# A nanobody against a putative head-tail connector protein

Let's begin with the surface that the nanobody covered. The target was a putative head-tail connector protein, possibly just one domain of it, and the site was mostly helical, with hydrophobic side chains set among charged and polar ones. All structures and binding effects here were computed, not measured, and may be mistaken.

The target sequence: MTSEQKKALLVTVKNHLRVTWDEEDEDLISMIDRAIAYFKSVTGADLDFTVEGQARQLLLERCRYVYNRSTEEFENNFRHEIINLQFRVAIDERRERLGKT

The starting nanobody: QVQLVESGGGSVQAGGSLRLSCAASGNISSIKTLGWFRQAPGKEREGVAALVKLVDYTYYADSVKGRFTVSLDNAKNTVYLQMNSLKPEDTALYYCAAAKNGRILGILRPESYDYWGQGTQVTVSA

A model of the two together, with the target as the first chain:
């Protein structure tokens, strides 16, 4: 992810959190980086968070739960969405392999 | 590092049941997927059942669906394989395996797994 993409994602995360101040920006960037790493661990894949979709929406919700000190509740509340993401990744990986002929 | 120790293997007549256990120790927080594999003499190691810890998703080889059940006891860090209606073709050395990610594609492929136990023998006589 480029520096410009990370800055754009930070703006999106701040809007989702209703954070209008800049003093937390370093901490929020670190939180975003950890959330990206979380979803790589969960799916086994590098996801594209720069486009609208399932992965981006889950990243925003993960960040909201972490920011509000409710991290342990994220998996309970989004269990179905997490498994749907895992299956989407598997489908996309299979299609990519079959398309290489 | 993760260590996996299987137990519960043995001999049983066809139609019988066995329950395998796999105790995990070490850096178990890194484990996202647990799997059971088996290898009969002269055959390649094959995936039998797997469980993705985070979402409690289970997947089974067609040859064991409806007969085998994988489950996890988080408090004991132990994964189980309940094997019912056993057949002579289930005879094999059974291995527990663990993976550091929750990837679904290839969940029954040995190449997807990072850590392996030594195996426990299951023998089903006609």
């Amino acid at each position: 992810m480029t520096s410009e993409q990370k800055k754009a994602l930070l703006v999106t995360v701040k809007n989702h959190l209703r954070v209008t101040w800049d003093e937390e920006d370093e901490d929020l960037i670190s939180m975003i980086d950890r959330a990206i790493a979380y979803f790589k661990s969960v799916t086994g894949a590098d996801l594209d968070f720069t486009v609208e979709g399932q992965a981006r929406q889950l990243l925003l919700e993960r960040c909201r739960y972490v920011y509000n000190r409710s991290t342990e509740e994220f998996e309970n509340n989004f269990r179905h969405e997490i498994i749907n993401l895992q299956f989407r990744v598997a489908i996309d990986e299979r299609r990519e392999r079959l398309g290489k002929t | 590092q993760v260590q996996l120790v299987e137990s519960g293997g043995g001999s049983v007549q066809a139609g019988g049941s066995l329950r395998l256990s796999c105790a995990a120790s070490g850096n178990i927080s890194s484990i996202k997927t647990l799997g059971w594999f088996r290898q009969a003499p002269g055959k390649e190691r094959e995936g039998v059942a797997a469980l993705v810890k985070l979402v409690d998703y289970t997947y089974y080889a067609d040859s064991v669906k409806g007969r085998f059940t994988v489950s996890l006891d988080n408090a004991k860090n132990t994964v189980y394989l309940q094997m019912n209606s056993l057949k002579p073709e289930d005879t094999a050395l059974y291995y527990c395996a663990a993976a550091k990610n929750g990837r679904i594609l290839g969940i029954l492929r040995p190449e997807s797994y990072d850590y392996w136990g030594q195996g426990t023998q299951v023998t089903v006589s006609a």

Numbering runs sequentially along each chain, without an antibody scheme. The nanobody's CDR2 loop lay against target V42, E75, R79, I82, I83 and F87. Its CDR3 ran from target S41 and G44 across Q86, F87 and A90 to E93 and R97. Every mutation was in the nanobody, and each design was built on the running best and compared with it.

## K32A/R103Q

Our first design was K32A/R103Q. In CDR1, K32 only grazed target S41, while R103 in CDR3 rested on target G44, hydrogen-bonded to its backbone and formed a salt bridge with E93.

Predicted affinity decreased sharply, and the nanobody could not be placed reliably. Glutamine cannot form that salt bridge, a plausible cause, though K32A may have contributed.

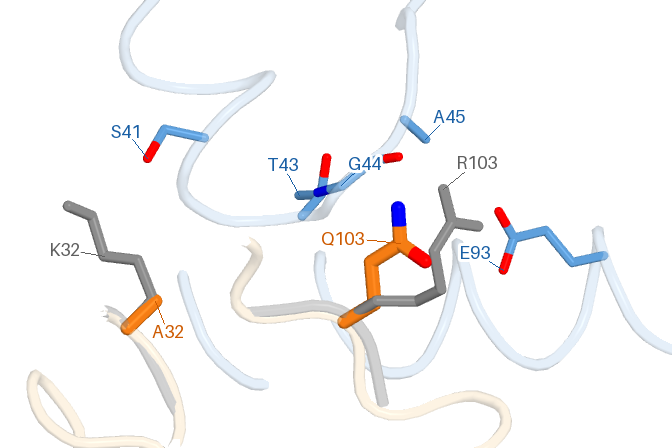
K32A/R103Q near target S41, G44 and E93, with old side chains gray, new ones orange and target residues blue. Here and below, any dashes link polar atoms that lie close in one sampled model; only those that persist from model to model count as bonds in the text.

## I104T

Next came I104T, at a CDR3 isoleucine that nestled against target Q86, F87 and A90.

The result was a large decrease in predicted affinity, with no dependable model of the complex. Threonine keeps the branched shape but is smaller and polar, so it probably covered this largely hydrophobic patch poorly.

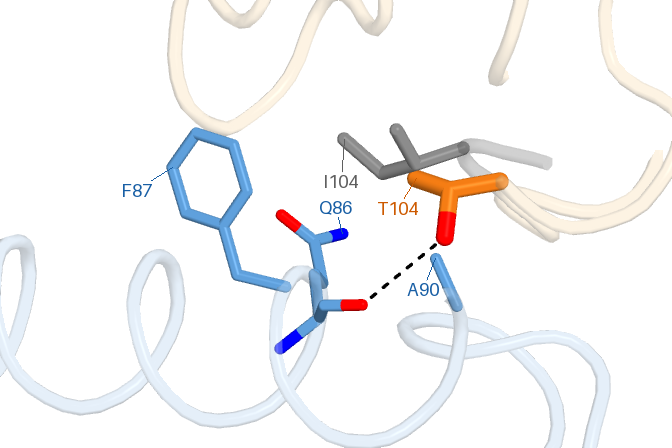
I104T with target Q86, F87 and A90.

## V52P/R103Q

V52P/R103Q changed a CDR2 valine that just brushed target Q86, along with the arginine that engaged G44 and E93.

Predicted affinity again decreased steeply, leaving the binding position uncertain. The missing arginine was a shared suspect with the first design, but proline could also have distorted CDR2.

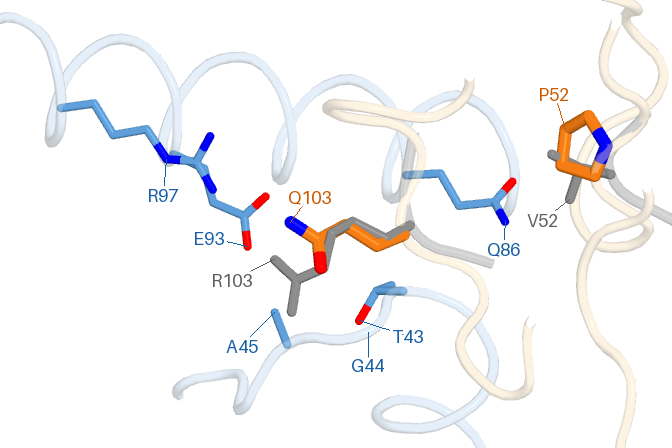
V52P/R103Q with target G44, Q86 and E93.

## Y57F

In CDR2, Y57 leaned on target I83 and F87. Y57F removed its hydroxyl.

Predicted affinity stayed about level, and the starting nanobody remained the running best. Phenylalanine touched the same residues, suggesting that the ring supplied the contact and the hydroxyl added little.

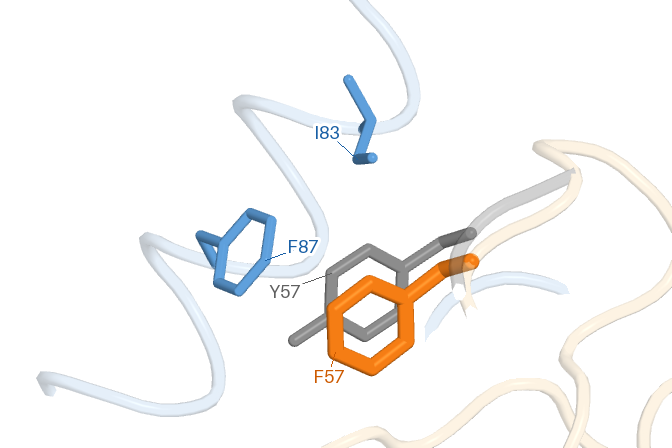
Y57F beside target I83 and F87.

## Y57W

Y57W put a larger ring system in place of that same tyrosine over target I83 and F87.

Here predicted affinity increased, and the design became the running best. Tryptophan kept the same partners, so its broader face may simply have covered them more fully.

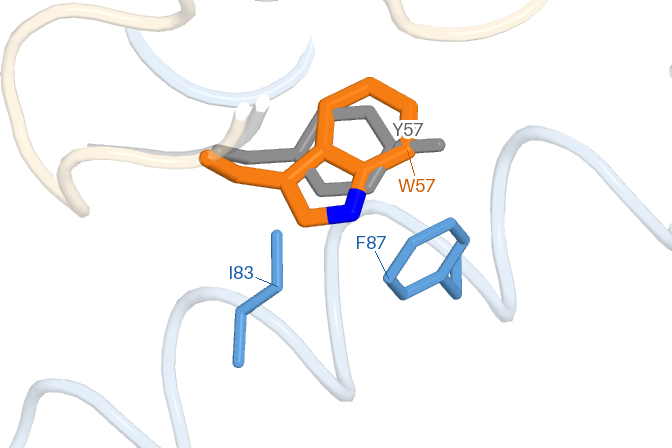
Y57W beside target I83 and F87.

## N101T

Back in CDR3, N101T replaced an asparagine that lay against G44, in a loop of the target.

An increase in predicted affinity followed, and T101 was carried forward. It still touched G44, while elsewhere nanobody R109 no longer sat close to the like-charged target R97. The branched threonine may have settled CDR3 differently, though the local contacts did not explain the gain.

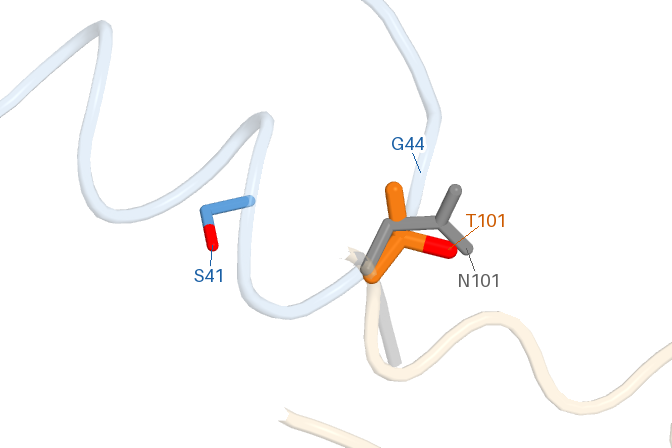
N101T near target S41 and G44.

## K32W/L54N/R109E

The next design combined K32W, L54N and R109E. K32 had only a glancing contact with target S41. L54 in CDR2 touched V42, E75 and I82, with a backbone hydrogen bond to R79. R109 in CDR3 had no lasting partner.

Predicted affinity increased, and all three mutations joined the running best. W32 spread across target Y38, S41, V42, E75 and I82. N54 gave up V42 and I82 but retained E75 and the backbone bond to R79. E109 made no stable contact, and nanobody K100 lost a backbone hydrogen bond to S41. The tryptophan seemed to take over and extend the leucine's hydrophobic role, but no mutation could be credited alone.

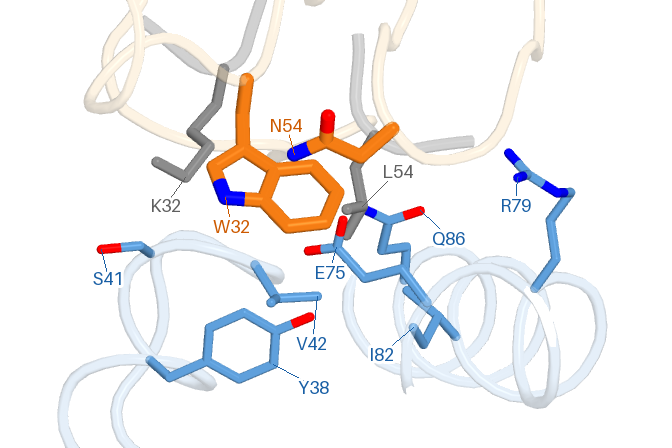
K32W and L54N among target Y38, S41, V42, E75, R79 and I82.

## G102P

Now consider G102P. This CDR3 glycine formed backbone-to-backbone hydrogen bonds with target S41 and V42.

Predicted affinity decreased drastically, and no trustworthy binding arrangement emerged. Proline lacks a backbone NH and restricts the chain, so it probably disrupted this close pairing.

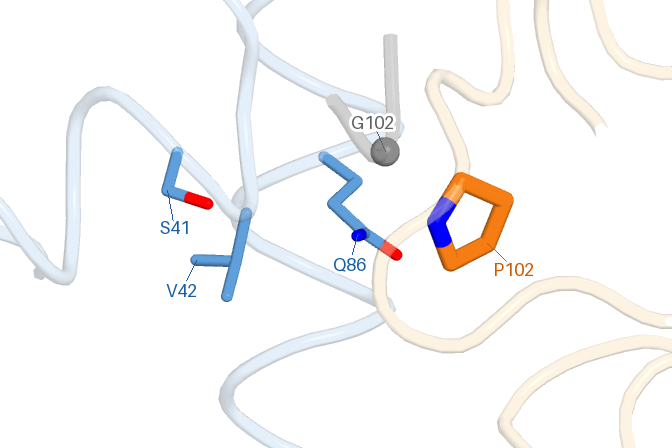
G102P with target S41, V42 and Q86.

## V52P/R103I

V52P/R103I altered the valine at the edge of target Q86 and the arginine that reached G44 and E93.

The decrease in predicted affinity was large, and the complex could not be modelled with confidence. An isoleucine side chain offers neither charge nor hydrogen bonds, although the proline again confounded the explanation.

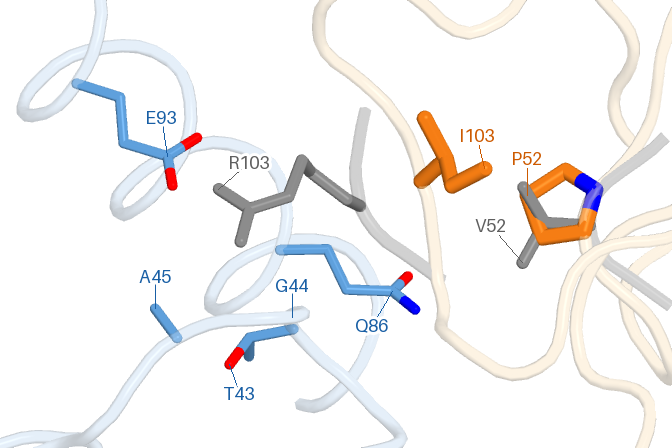
V52P/R103I with target G44, Q86 and E93.

## R103F

R103F changed only the arginine, with its hydrogen bond to target G44 and its salt bridge to E93.

That was enough for predicted affinity to decrease severely, with no reliable placement. Bulk apparently could not replace arginine's charge and hydrogen bonding, a reading that also fitted the designs carrying glutamine or isoleucine here.

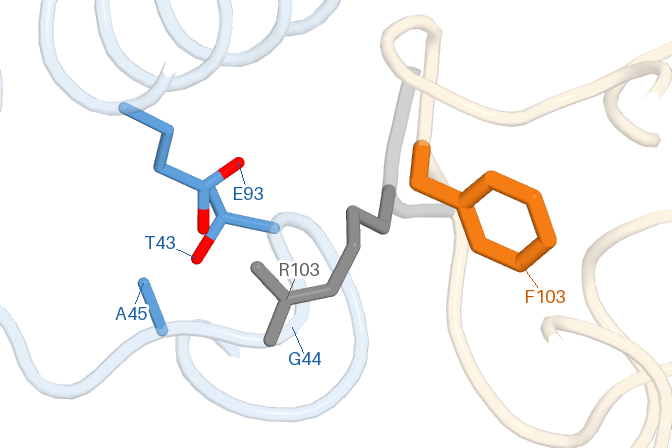
R103F near target T43, G44, A45 and E93.

## V52S/G106D

In V52S/G106D, serine replaced the valine that skimmed target Q86, and aspartate replaced a CDR3 glycine with no consistent target contact.

Predicted affinity increased, giving a new running best. D106 formed a salt bridge with target R97, while S52 had no lasting contact. Nanobody N54 gained a hydrogen bond to E75, and W57 gained one to Q86 while losing contact with F87. The new charge pair was an appealing explanation, but the serine may also have helped by letting CDR2 shift.

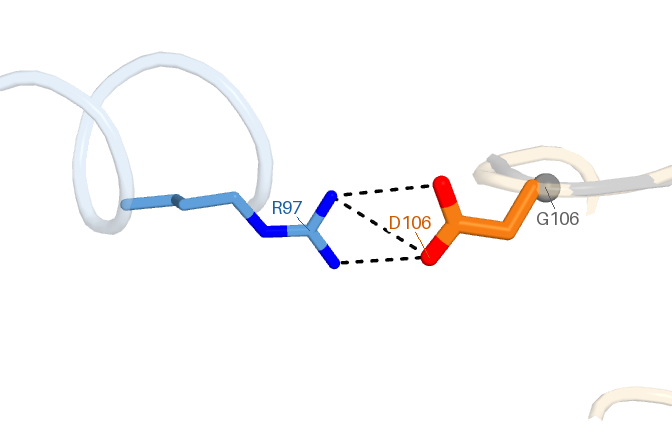
G106D beside target R97.

## W32I/N54K/V55Y

Then came W32I/N54K/V55Y. W32 covered target Y38, S41, V42, E75 and I82. N54 hydrogen-bonded to E75 and, through its backbone, to R79. V55 sat against R79, I82 and I83.

Predicted affinity showed a large decrease, and the binding geometry became uncertain. Isoleucine may have left a gap, lysine may have been repelled by R79, or tyrosine may have crowded the helix. These possibilities could not be separated.

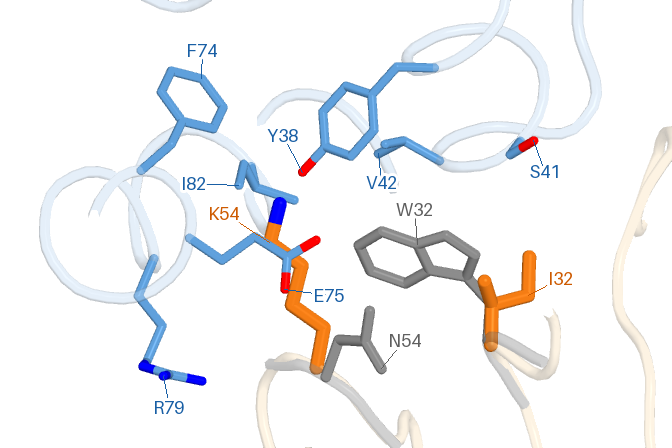
W32I and N54K among target Y38, V42, E75, R79 and I82.

## T101S/G102D

T101S/G102D changed neighbors in CDR3. T101 by now touched both target S41 and G44, and G102 paired with the backbone of S41 and V42.

Predicted affinity decreased heavily, with no convincing model of binding. Aspartate probably lacked room so close to the target backbone, though losing threonine's methyl may have added to the cost.

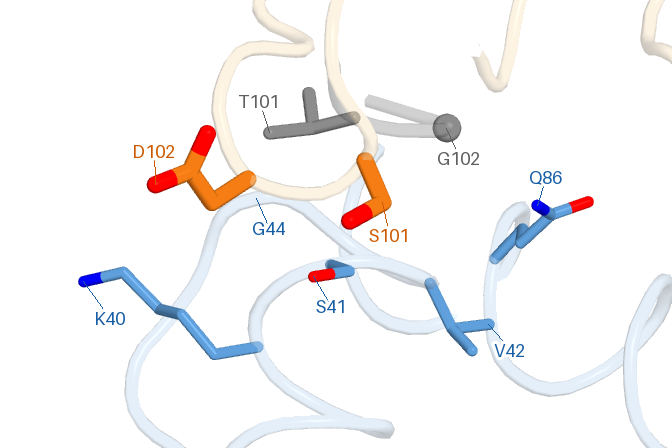
T101S/G102D near target S41, V42 and G44.

## G102A

G102A added just a methyl to the glycine bonded to target S41 and V42.

Even so, predicted affinity decreased greatly and the nanobody had no reliable position. Alanine retains a backbone NH, so proline's missing donor could not be the whole story. All the substitutions here fitted a need for glycine's small size or unusual backbone angles.

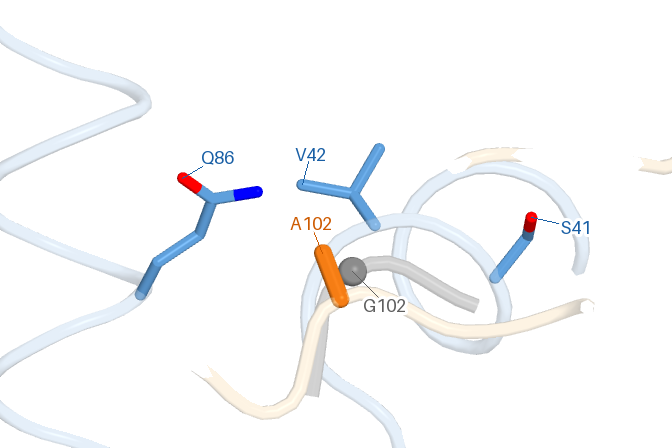
G102A with target S41, V42 and Q86.

## D56K/L105S

D56K/L105S involved both loops. D56 in CDR2 formed a salt bridge with target R79, and L105 in CDR3 lay along A90, E93, R94 and R97.

Predicted affinity decreased, though less than in the preceding design. K56 put a positive charge beside R79, and S105 exchanged the leucine's broad contact for a hydrogen bond to E93. Nanobody V55 gained a backbone hydrogen bond to R79, but W32 lost I82 and T101 lost S41. Charge repulsion and reduced hydrophobic contact were both plausible causes, and the design was not kept.

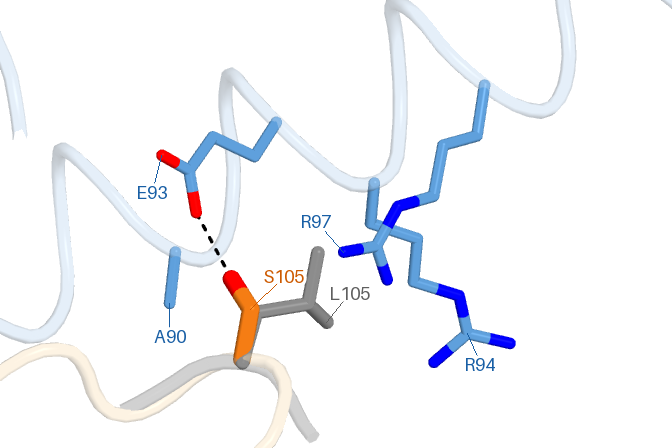
L105S with target A90, E93, R94 and R97.

## I104N

I104N placed an amide where isoleucine met target Q86, F87 and A90.

A large decrease in predicted affinity resulted, without a credible binding arrangement. Like threonine, asparagine was probably too polar for this patch.

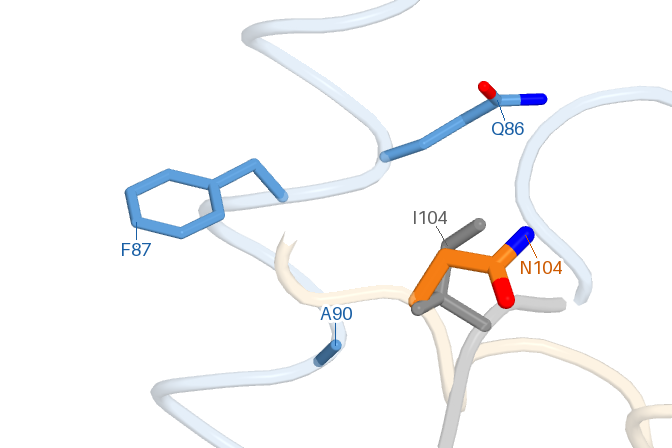
I104N with target Q86, F87 and A90.

## The resulting nanobody

The overall best was the design that added V52S/G106D, carrying K32W/V52S/L54N/Y57W/N101T/G106D/R109E in all. Its predicted affinity was greatly increased over the start, and its interface was modelled with confidence.

Its sequence: QVQLVESGGGSVQAGGSLRLSCAASGNISSIWTLGWFRQAPGKEREGVAALSKNVDWTYYADSVKGRFTVSLDNAKNTVYLQMNSLKPEDTALYYCAAAKTGRILDILEPESYDYWGQGTQVTVSA

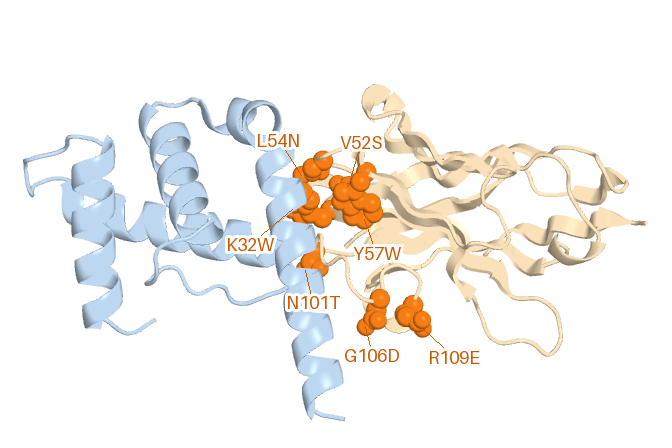
The whole final complex, with the target pale blue, the nanobody pale orange and side chains that differ from the start as orange spheres.

## What this target wants from a binder

So what should we take away? In CDR3, the predictions favored glycine at 102 against the backbone of target S41 and V42, arginine at 103 for E93, and hydrophobic isoleucine at 104 over Q86, F87 and A90. Every design that altered one of these suffered a large decrease in predicted affinity.

Around that core, they favored threonine at 101 near target S41 and G44, and tryptophan at 57 against I83. With less certainty, because these positions changed only in combinations, they favored tryptophan at 32 over Y38, V42 and I82, asparagine at 54 for E75, compact valine at 55 by I82 and I83, and leucine at 105 along the helix from A90 to R97. Aspartates at 56 and 106 complemented target R79 and R97.

The predictions argued against any side chain at 102, neutral replacements at 103 and polar ones at 104, and, more tentatively, against a positive charge facing target R79.